Scientist: The target is Bystin from Arachis: MAWGKNQPQNWSLNAVYETTRILSFTTKAQSFYKLVLLPRVRDYISKYQELHYLLFQSLGRASLVPQAFFDGIVFPLCESGTCTVREAVYVGSILEGIFIPPLVHSSALSKLASMEHSGTISYFIKILLEKEPDLPDPNPDPAVNALMDHFMKFLTETRQLPVLWHRTLLAFVHRYKNQLQDQDKDRLMVLLQKHESQSAGSLMDFLRDIINELNDI

The starting design is an 89-residue minibinder: KTKKEIRKQTRKTLRESREYLKDVDDDDDDDDEEKERKEREKFRLYHQLRTLKIELELALPPSDDDEDAEEDEEQLEELPKAREKLEKS

Folding the sequences together gives this model.
């Protein structure tokens, strides 16, 4: 189907939603998400600084097949190099609420860890690491080595790393502590010693309090 | 703006929004249109507040608070304790 000929940027939001619903279990789902749904979501957020509820519901429908959602929405968004925090938050909200099969989850972490680093990629990694596993992670989980390689790149970083980076590292250690080898733990201790002087106490307390208050909504 | 001012403004915004969300949530007399309006407002506020939170977590380094530094250090020290557990299992 030649998506450009139908001018999907001009479709009503109901048409986008209904087309997502019809295509979500077909082989055309991934291409529709990447070429139609994601650009429409991004354009709306860019213009209005929010996401229309029907477009959010469309993302929810797209997530019913998690692999297609990663391949058509999450990975193209991240690989664009232009993902905004607001975009990552809306897409992250969908990811938080769905079941992700363990092999899809592991593959997604590995792929995100291999991408050129950005703050929003760190956020997607954190979201996936913090999901309660309904089924056991693979053992060994290929994501462990991918994330170790990712974090070791920061040994040469001389700038202060942000709160989100530290929280993502903590999430990694908590989830995978039983799969970390002795040399992994030693390497992580060196990394943390390198960045030890970057602590910034009271703001972390404030952010922790905020997170707790938001989670009660 | 200083870290203290940013923190104070963010906390005020989140508290006011949480209080507003409580008021929106608790009216048995709402008809279907009013319930839908309240749900859409909660959706909008939730994502705006979460966006603000993550923007701050990306913009600011961790605090120097001894309590936070101690908490992070304890979790890292769990790596040796987790090693002890792994060797037994």
């Amino acid at each position: 189907m030649a998506w450009g000929k139908n001018q999907p940027q001009n479709w009503s939001l109901n048409a986008v939603y209904e087309t997502t619903r019809i295509l979500s279990f077909t082989t055309k789902a991934q291409s529709f998400y990447k070429l139609v749904l994601l650009p429409r979501v991004r354009d709306y957020i860019s213009k209005y600084q929010e996401l229309h509820y029907l477009l959010f519901q469309s993302l929810g429908r797209a997530s019913l097949v998690p692999q297609a959602f990663f391949d058509g929405i999450v990975f193209p968004l991240c690989e664009s190099g232009t993902c905004t925090v607001r975009e990552a938050v809306y897409v992250g909200s969908i990811l938080e609420g769905i079941f992700i099969p363990p092999l899809v989850h592991s593959s997604a972490l590995s792929k995100l860890a291999s991408m050129e680093h950005s703050g929003t990629i760190s956020y997607f990694i954190k979201i996936l690491l913090e999901k309660e596993p309904d089924l056991p992670d693979p053992n060994p989980d290929p994501a462990v080595n991918a994330l170790m390689d990712h974090f070791m790149k920061f040994l040469t970083e001389t700038r202060q790393l942000p709160v989100l980076w530290h929280r993502t590292l903590l999430a990694f250690v908590h989830r995978y502590k039983n799969q970390l080898q002795d040399q992994d733990k030693d390497r992580l201790m060196v990394l943390l010693q390198k960045h030890e002087s970057q602590s910034a106490g009271s703001l972390m307390d404030f952010l922790r309090d905020i997170i707790n208050e938001l989670n009660d909504i | 703006k200083t870290k203290k001012e940013i923190r104070k403004q963010t906390r005020k915004t989140l508290r006011e929004s949480r209080e507003y969300l409580k008021d929106v949530d608790d009216d048995d007399d709402d008809d279907d249109e009013e319930k839908e309006r309240k749900e859409r407002e909660k959706f909008r506020l939730y994502h705006q507040l979460r966006t603000l939170k993550i923007e701050l977590e990306l913009a600011l380094p961790p605090s120097d608070d001894d309590e936070d530094a101690e908490e992070d250090e304890e979790q890292l020290e769990e790596l040796p304790k987790a090693r002890e557990k792994l060797e037994k299992s």

How does it sit?

Colleague: All the structures and binding effects here are computed predictions, with no laboratory measurement behind them. The binder lays its second helix against the target. Its Phe43 and His47 meet target Phe56 and Tyr90, its Ile54 rests on target Val85, Val89 and Tyr123, and its Arg50 and Glu57 form salt bridges with target Glu96 and Arg167, respectively. The following loop runs past target Gln160 and Val163.

Scientist: Does R50K bind more tightly than the starting design?

Colleague: No, about as tightly in the prediction. Lysine keeps arginine's salt bridge to target Glu96 and its contact with Val89 despite a shifted pose, suggesting either positive side chain serves. The start remains the incumbent, our best so far.

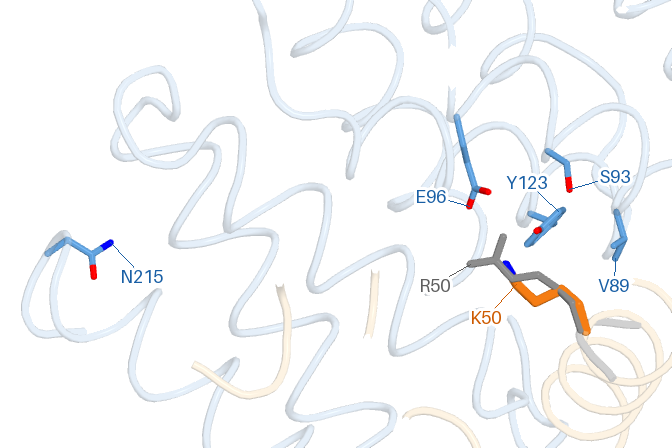
R50K near target Val89, Ser93 and Glu96, with the old side chain gray, the new one orange and target residues blue. Throughout, dashed lines are the polar contacts of just the one model drawn; only those that persist from model to model count as bonds in the text.

Scientist: Should I worry that L14M might wreck binding?

Colleague: No, predicted binding hardly changes, so the incumbent stays. The pose moves, but neither leucine nor methionine at this first-helix position holds a contact with the target.

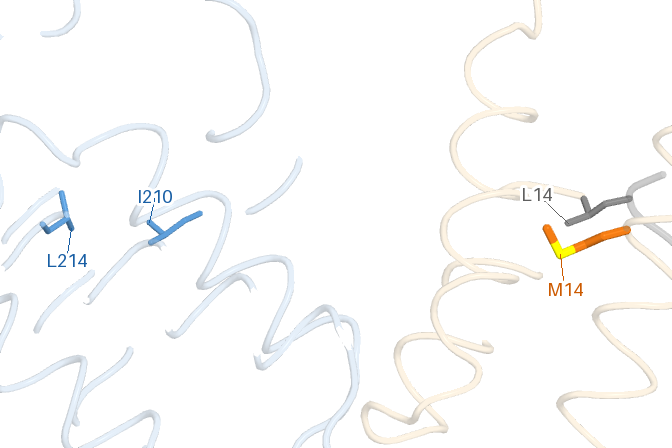
L14M with target Ile210 and Leu214.

Scientist: Is A82G an upgrade or a downgrade?

Colleague: Neither; it is modelled as a sideways move and isn't kept. The third-helix alanine has no lasting contact, while glycine grazes target Tyr53 and Phe56. The binder resettles, bringing its Arg44, Arg83 and Lys85 against the target without evident benefit.

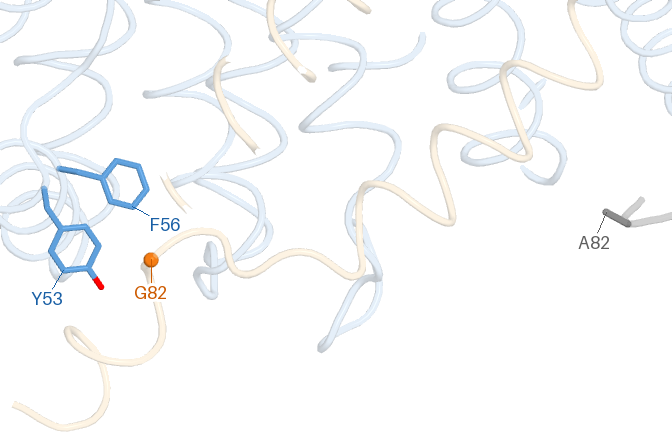
A82G with target Tyr53 and Phe56, the old binder overlaid on the new pose.

Scientist: Does L86D bind more tightly than the incumbent?

Colleague: No, computed binding is much the same, and leucine stays. The pose changes, but neither side chain engages the target from this third-helix site, which may be why the added charge is tolerated.

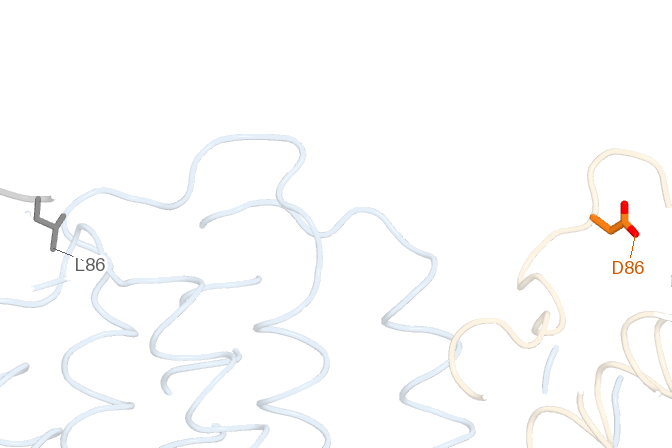
L86D, with the old binder overlaid on the new pose.

Scientist: Should I be concerned about T10S, S63D and R83H together?

Colleague: No, they seem to leave predicted binding alone, and none is kept. Binder position 10 stays out of contact, and loop position 63 only brushes the target either way. In an altered pose, binder His83 gains contacts with target Glu96 and Gly97, and binder Leu86 with target Phe56, so extra contact need not mean improvement.

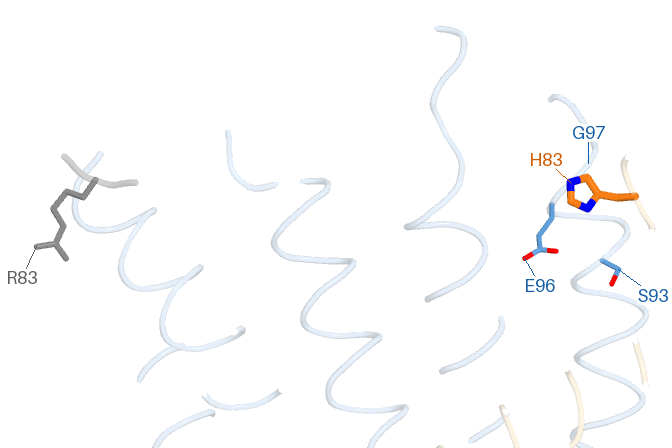
R83H with target Ser93, Glu96 and Gly97, the old binder overlaid on the new pose.

Scientist: Is P61T a step up or down for binding?

Colleague: A predicted step up, making it the incumbent. Proline in the binder's loop lies against target Gln160; threonine keeps that contact and adds a hydrogen bond to it. The new bond or a less constrained backbone may help. The pose also shifts, placing binder Lys1 and Lys53 near the like charges of target Arg86 and Lys126, so the cause is uncertain.

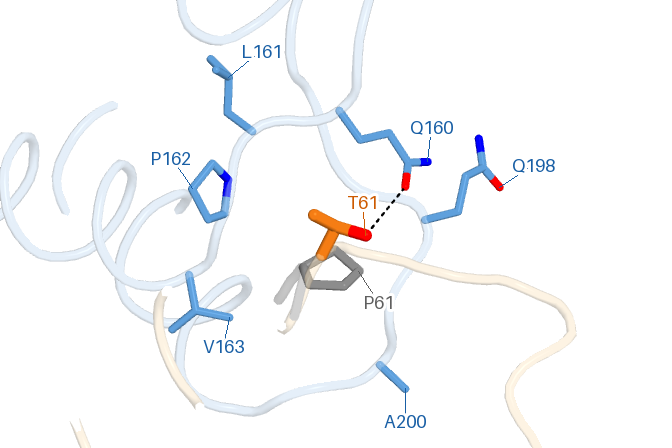
P61T with target Gln160, Leu161, Pro162 and Val163.

Scientist: Does F43L tighten binding?

Colleague: No, predicted binding is far weaker, so phenylalanine stays. It sits in the target's aromatic patch around Phe56 and Tyr90, where the smaller, nonplanar leucine probably cannot replace a flat ring. The variant has no reliable placement, so its contacts can't be read.

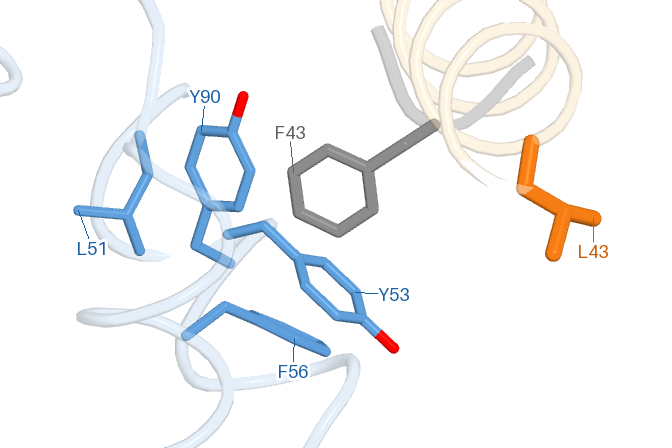
F43L overlaid on the earlier pose, with target Tyr53, Phe56 and Tyr90.

Scientist: Is there reason to worry about L60V?

Colleague: No, it is expected to enhance binding, and it becomes the incumbent. Both residues make a backbone hydrogen bond with target Val163, but valine also nestles against that residue, perhaps because it branches closer to the backbone. Binder Thr61 gains contact with target Leu161 and loses its hydrogen bond to Gln160, so that bond appears dispensable.

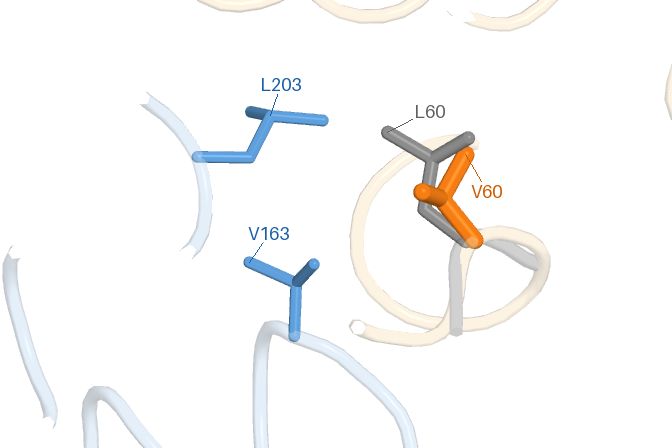
L60V with target Val163 and Leu203.

Scientist: Upgrade or downgrade for A69G?

Colleague: A large predicted downgrade, so alanine stays. Neither residue has a stable target contact. Glycine may loosen the third helix, though that is inference. The pose shifts, and although binder Thr61 regains its bond to target Gln160, binder Gln48 loses a hydrogen bond to target Arg86 and binder Glu57 loses its packing against target Arg167.

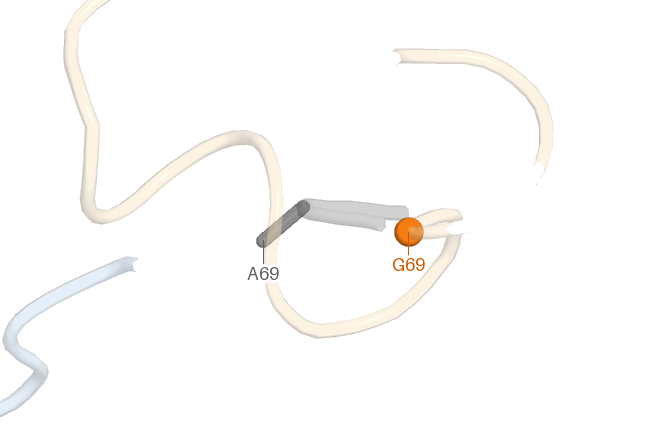
A69G, with the old binder overlaid on the new pose.

Scientist: With Val60 now in the binder, does F43L bind more tightly than the incumbent?

Colleague: No, far less tightly again by prediction, and it is dropped. Phenylalanine leans on target Phe56 and Tyr90, while leucine yields no trustworthy pose. The improved loop apparently cannot compensate for losing the ring.

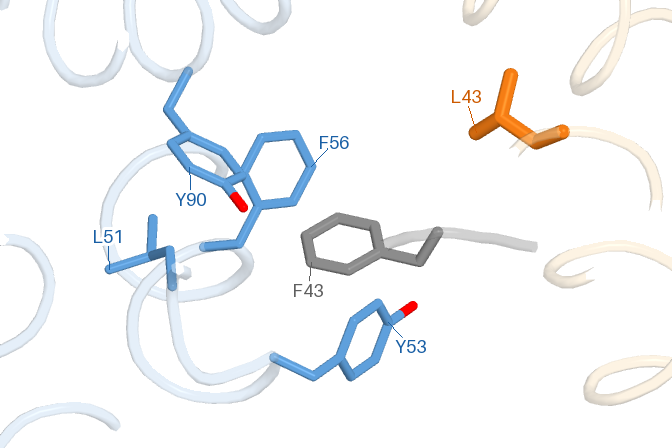
F43L overlaid on the earlier pose, with target Leu51, Tyr53, Phe56 and Tyr90.

Scientist: Should I worry about T61I?

Colleague: Yes, binding is predicted to worsen sharply, so threonine stays. It rests against target Gln160 and Leu161, whereas isoleucine holds no contact in the shifted pose. Both are branched, so the larger, wholly nonpolar side chain may be a poor match beside the glutamine.

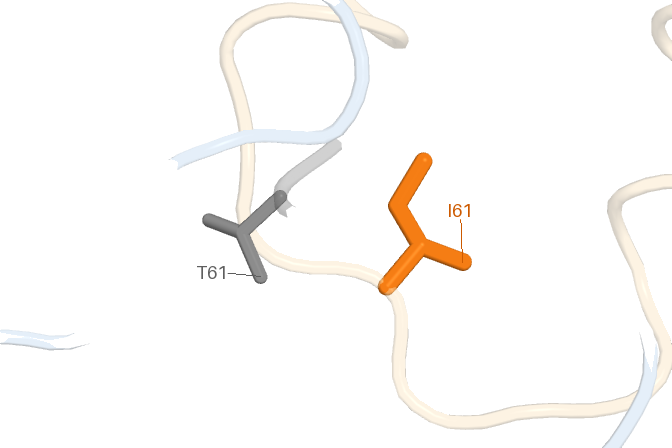
T61I, with the old binder overlaid on the new pose.

Scientist: Does T51G count as an upgrade or a downgrade?

Colleague: A steep downgrade in computed binding, and it isn't kept. This second-helix threonine presses on target Val85 and Arg86; glycine merely skims Val85 and Val89. The bond from binder Gln48 to target Arg86 also disappears. Lost packing and a more flexible helix could both contribute.

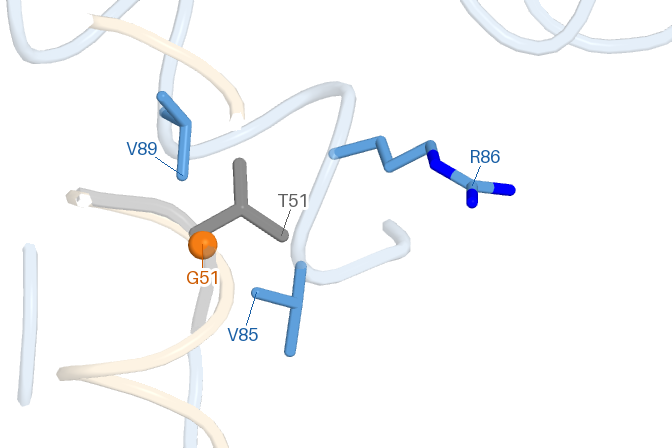
T51G with target Val85, Arg86 and Val89.

Scientist: Does E57H hold the target more tightly?

Colleague: No, much less tightly in the model, so the incumbent stands. Near the end of the second helix, glutamate pairs with target Arg167 and makes backbone hydrogen bonds to Val163 and Leu164. Histidine still touches Leu164 and Arg167 but loses the salt bridge and the Leu164 bond, suggesting that negative charge matters here. Binder Gln48 also loses its bond to target Arg86.

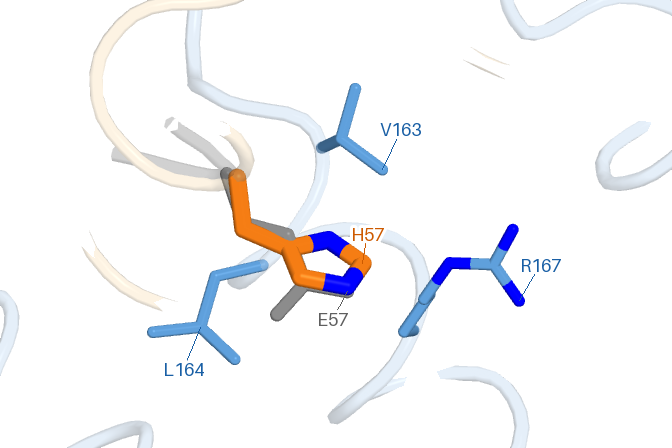
E57H with target Val163, Leu164 and Arg167.

Scientist: Might K12Q, E39R and T61S together wreck binding?

Colleague: Yes, predicted binding falls a long way, and all three are dropped. Binder positions 12 and 39 have no persistent target contact before or after. At 61, serine trades threonine's packing against target Gln160 and Leu161 for a hydrogen bond to Gln160. That is the visible change, but no single mutation can be blamed.

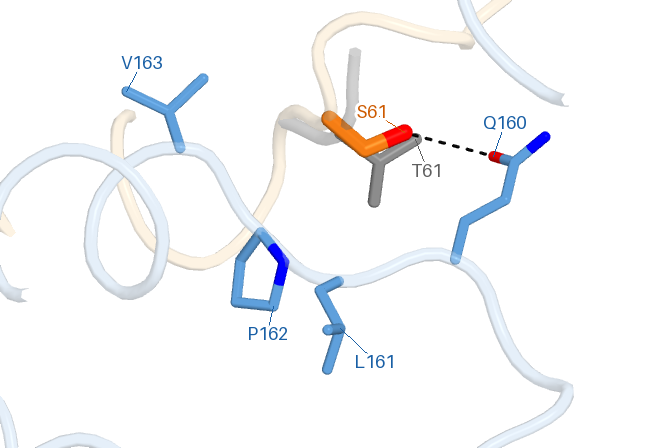
T61S with target Gln160, Leu161, Pro162 and Val163.

Scientist: Is the design with I54V, E73A and R83I an upgrade or a downgrade?

Colleague: A predicted upgrade, and all three enter the incumbent. Isoleucine at binder position 54 touches target Val85 and Tyr123; the smaller valine meets Val89 as well, possibly seating better in this hydrophobic patch. Binder Thr61 regains its bond to target Gln160, and binder Ser63 gains a backbone hydrogen bond with target Gln198. The third-helix positions, 73 and 83, make no regular contact either way, but the credit can't be divided.

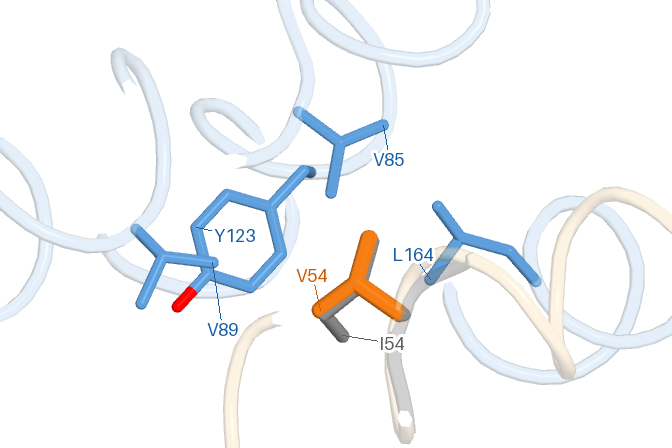
I54V with target Val85, Val89 and Tyr123.

Scientist: Does L58V bind more tightly than that design?

Colleague: No, about equally in the prediction, so leucine stays. Valine keeps the contact with target Leu164 but no longer reaches Gly119. The binder's loop gains contact with target Pro162 and gives up those two newly made hydrogen bonds, at little apparent net cost.

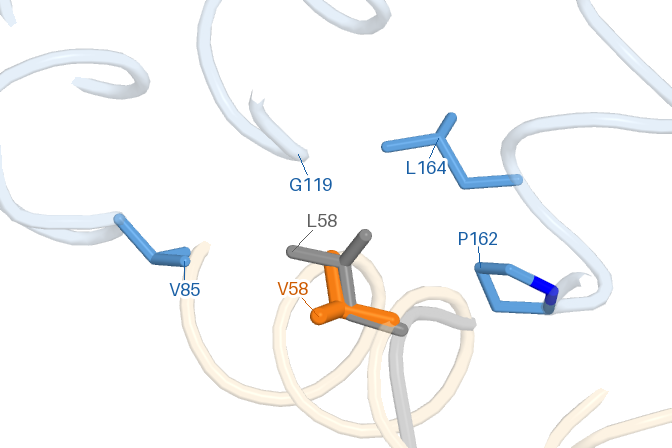
L58V with target Gly119, Pro162 and Leu164.

Scientist: Should Y46F, T51S and T61S together worry me?

Colleague: No, modelled binding is about level, and the incumbent stays. Binder Tyr46 only grazes target Ser93 and Glu96, and phenylalanine just Ser93. Binder Ser51 touches target Arg86 more lightly than threonine does, while binder Ser61 swaps threonine's contacts for a hydrogen bond to the backbone of target Leu161. Serine is therefore tolerable at both positions, at least in this combination.

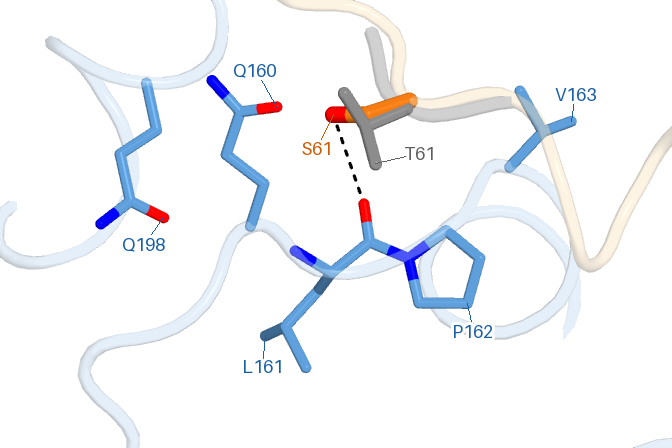
T61S with target Gln160, Leu161 and Gln198.

Scientist: Does R50K give tighter binding on this incumbent?

Colleague: No, expected binding is about the same, and arginine stays. Lysine preserves the salt bridge with target Glu96 and hydrogen-bonds to target Ser93 instead of Tyr123. Binder Arg40 loses contact with target Tyr53, and binder Thr61 its bond to target Gln160, with little apparent effect.

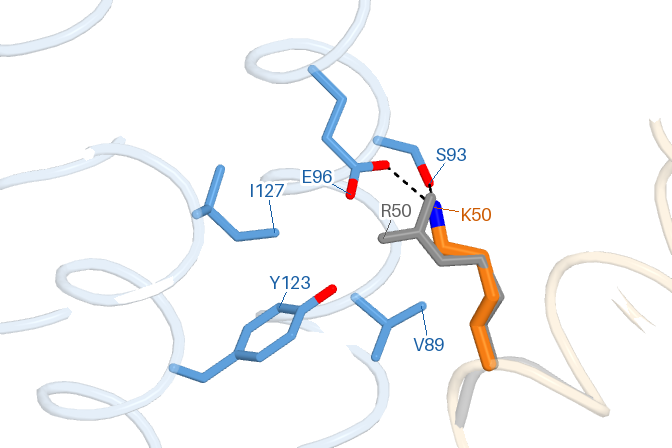
R50K with target Ser93, Glu96 and Tyr123.

Scientist: Which design comes out best overall?

Colleague: The one carrying I54V, L60V, P61T, E73A and R83I. It is predicted to bind far better than the start, with a confidently modelled interface. Its sequence is: KTKKEIRKQTRKTLRESREYLKDVDDDDDDDDEEKERKEREKFRLYHQLRTLKVELELAVTPSDDDEDAEEDAEQLEELPKAIEKLEKS

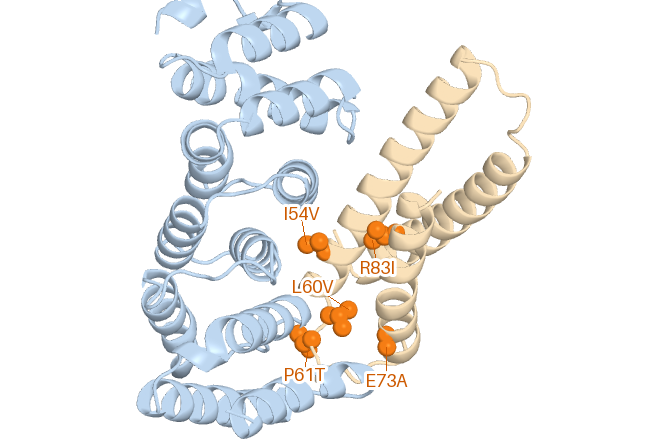
The final complex, with the target pale blue, the binder pale orange and side chains that differ from the start as orange spheres.

Scientist: So what does this target want from a binder?

Colleague: The predictions favor an interface carried by the binder's second helix and the loop after it. Along the helix, they favor an aromatic ring at 43 against target Phe56 and Tyr90, and glutamate at 57 facing target Arg167. Either arginine or lysine at 50 pairs with target Glu96. Hydrophobic side chains suit 54 and 58, though valine's advantage at 54 is never isolated. Binder His47 and Gln48 hydrogen-bond to target Ser93 and Arg86, but neither is varied.

In the loop, the predictions favor valine at 60 against target Val163, and a small polar residue at 61 beside target Gln160, with threonine best supported and the evidence for serine mixed. They argue against leucine at binder position 43, histidine at 57, isoleucine at 61, and glycine at helical positions 51 and 69, even though 69 lies outside the interface.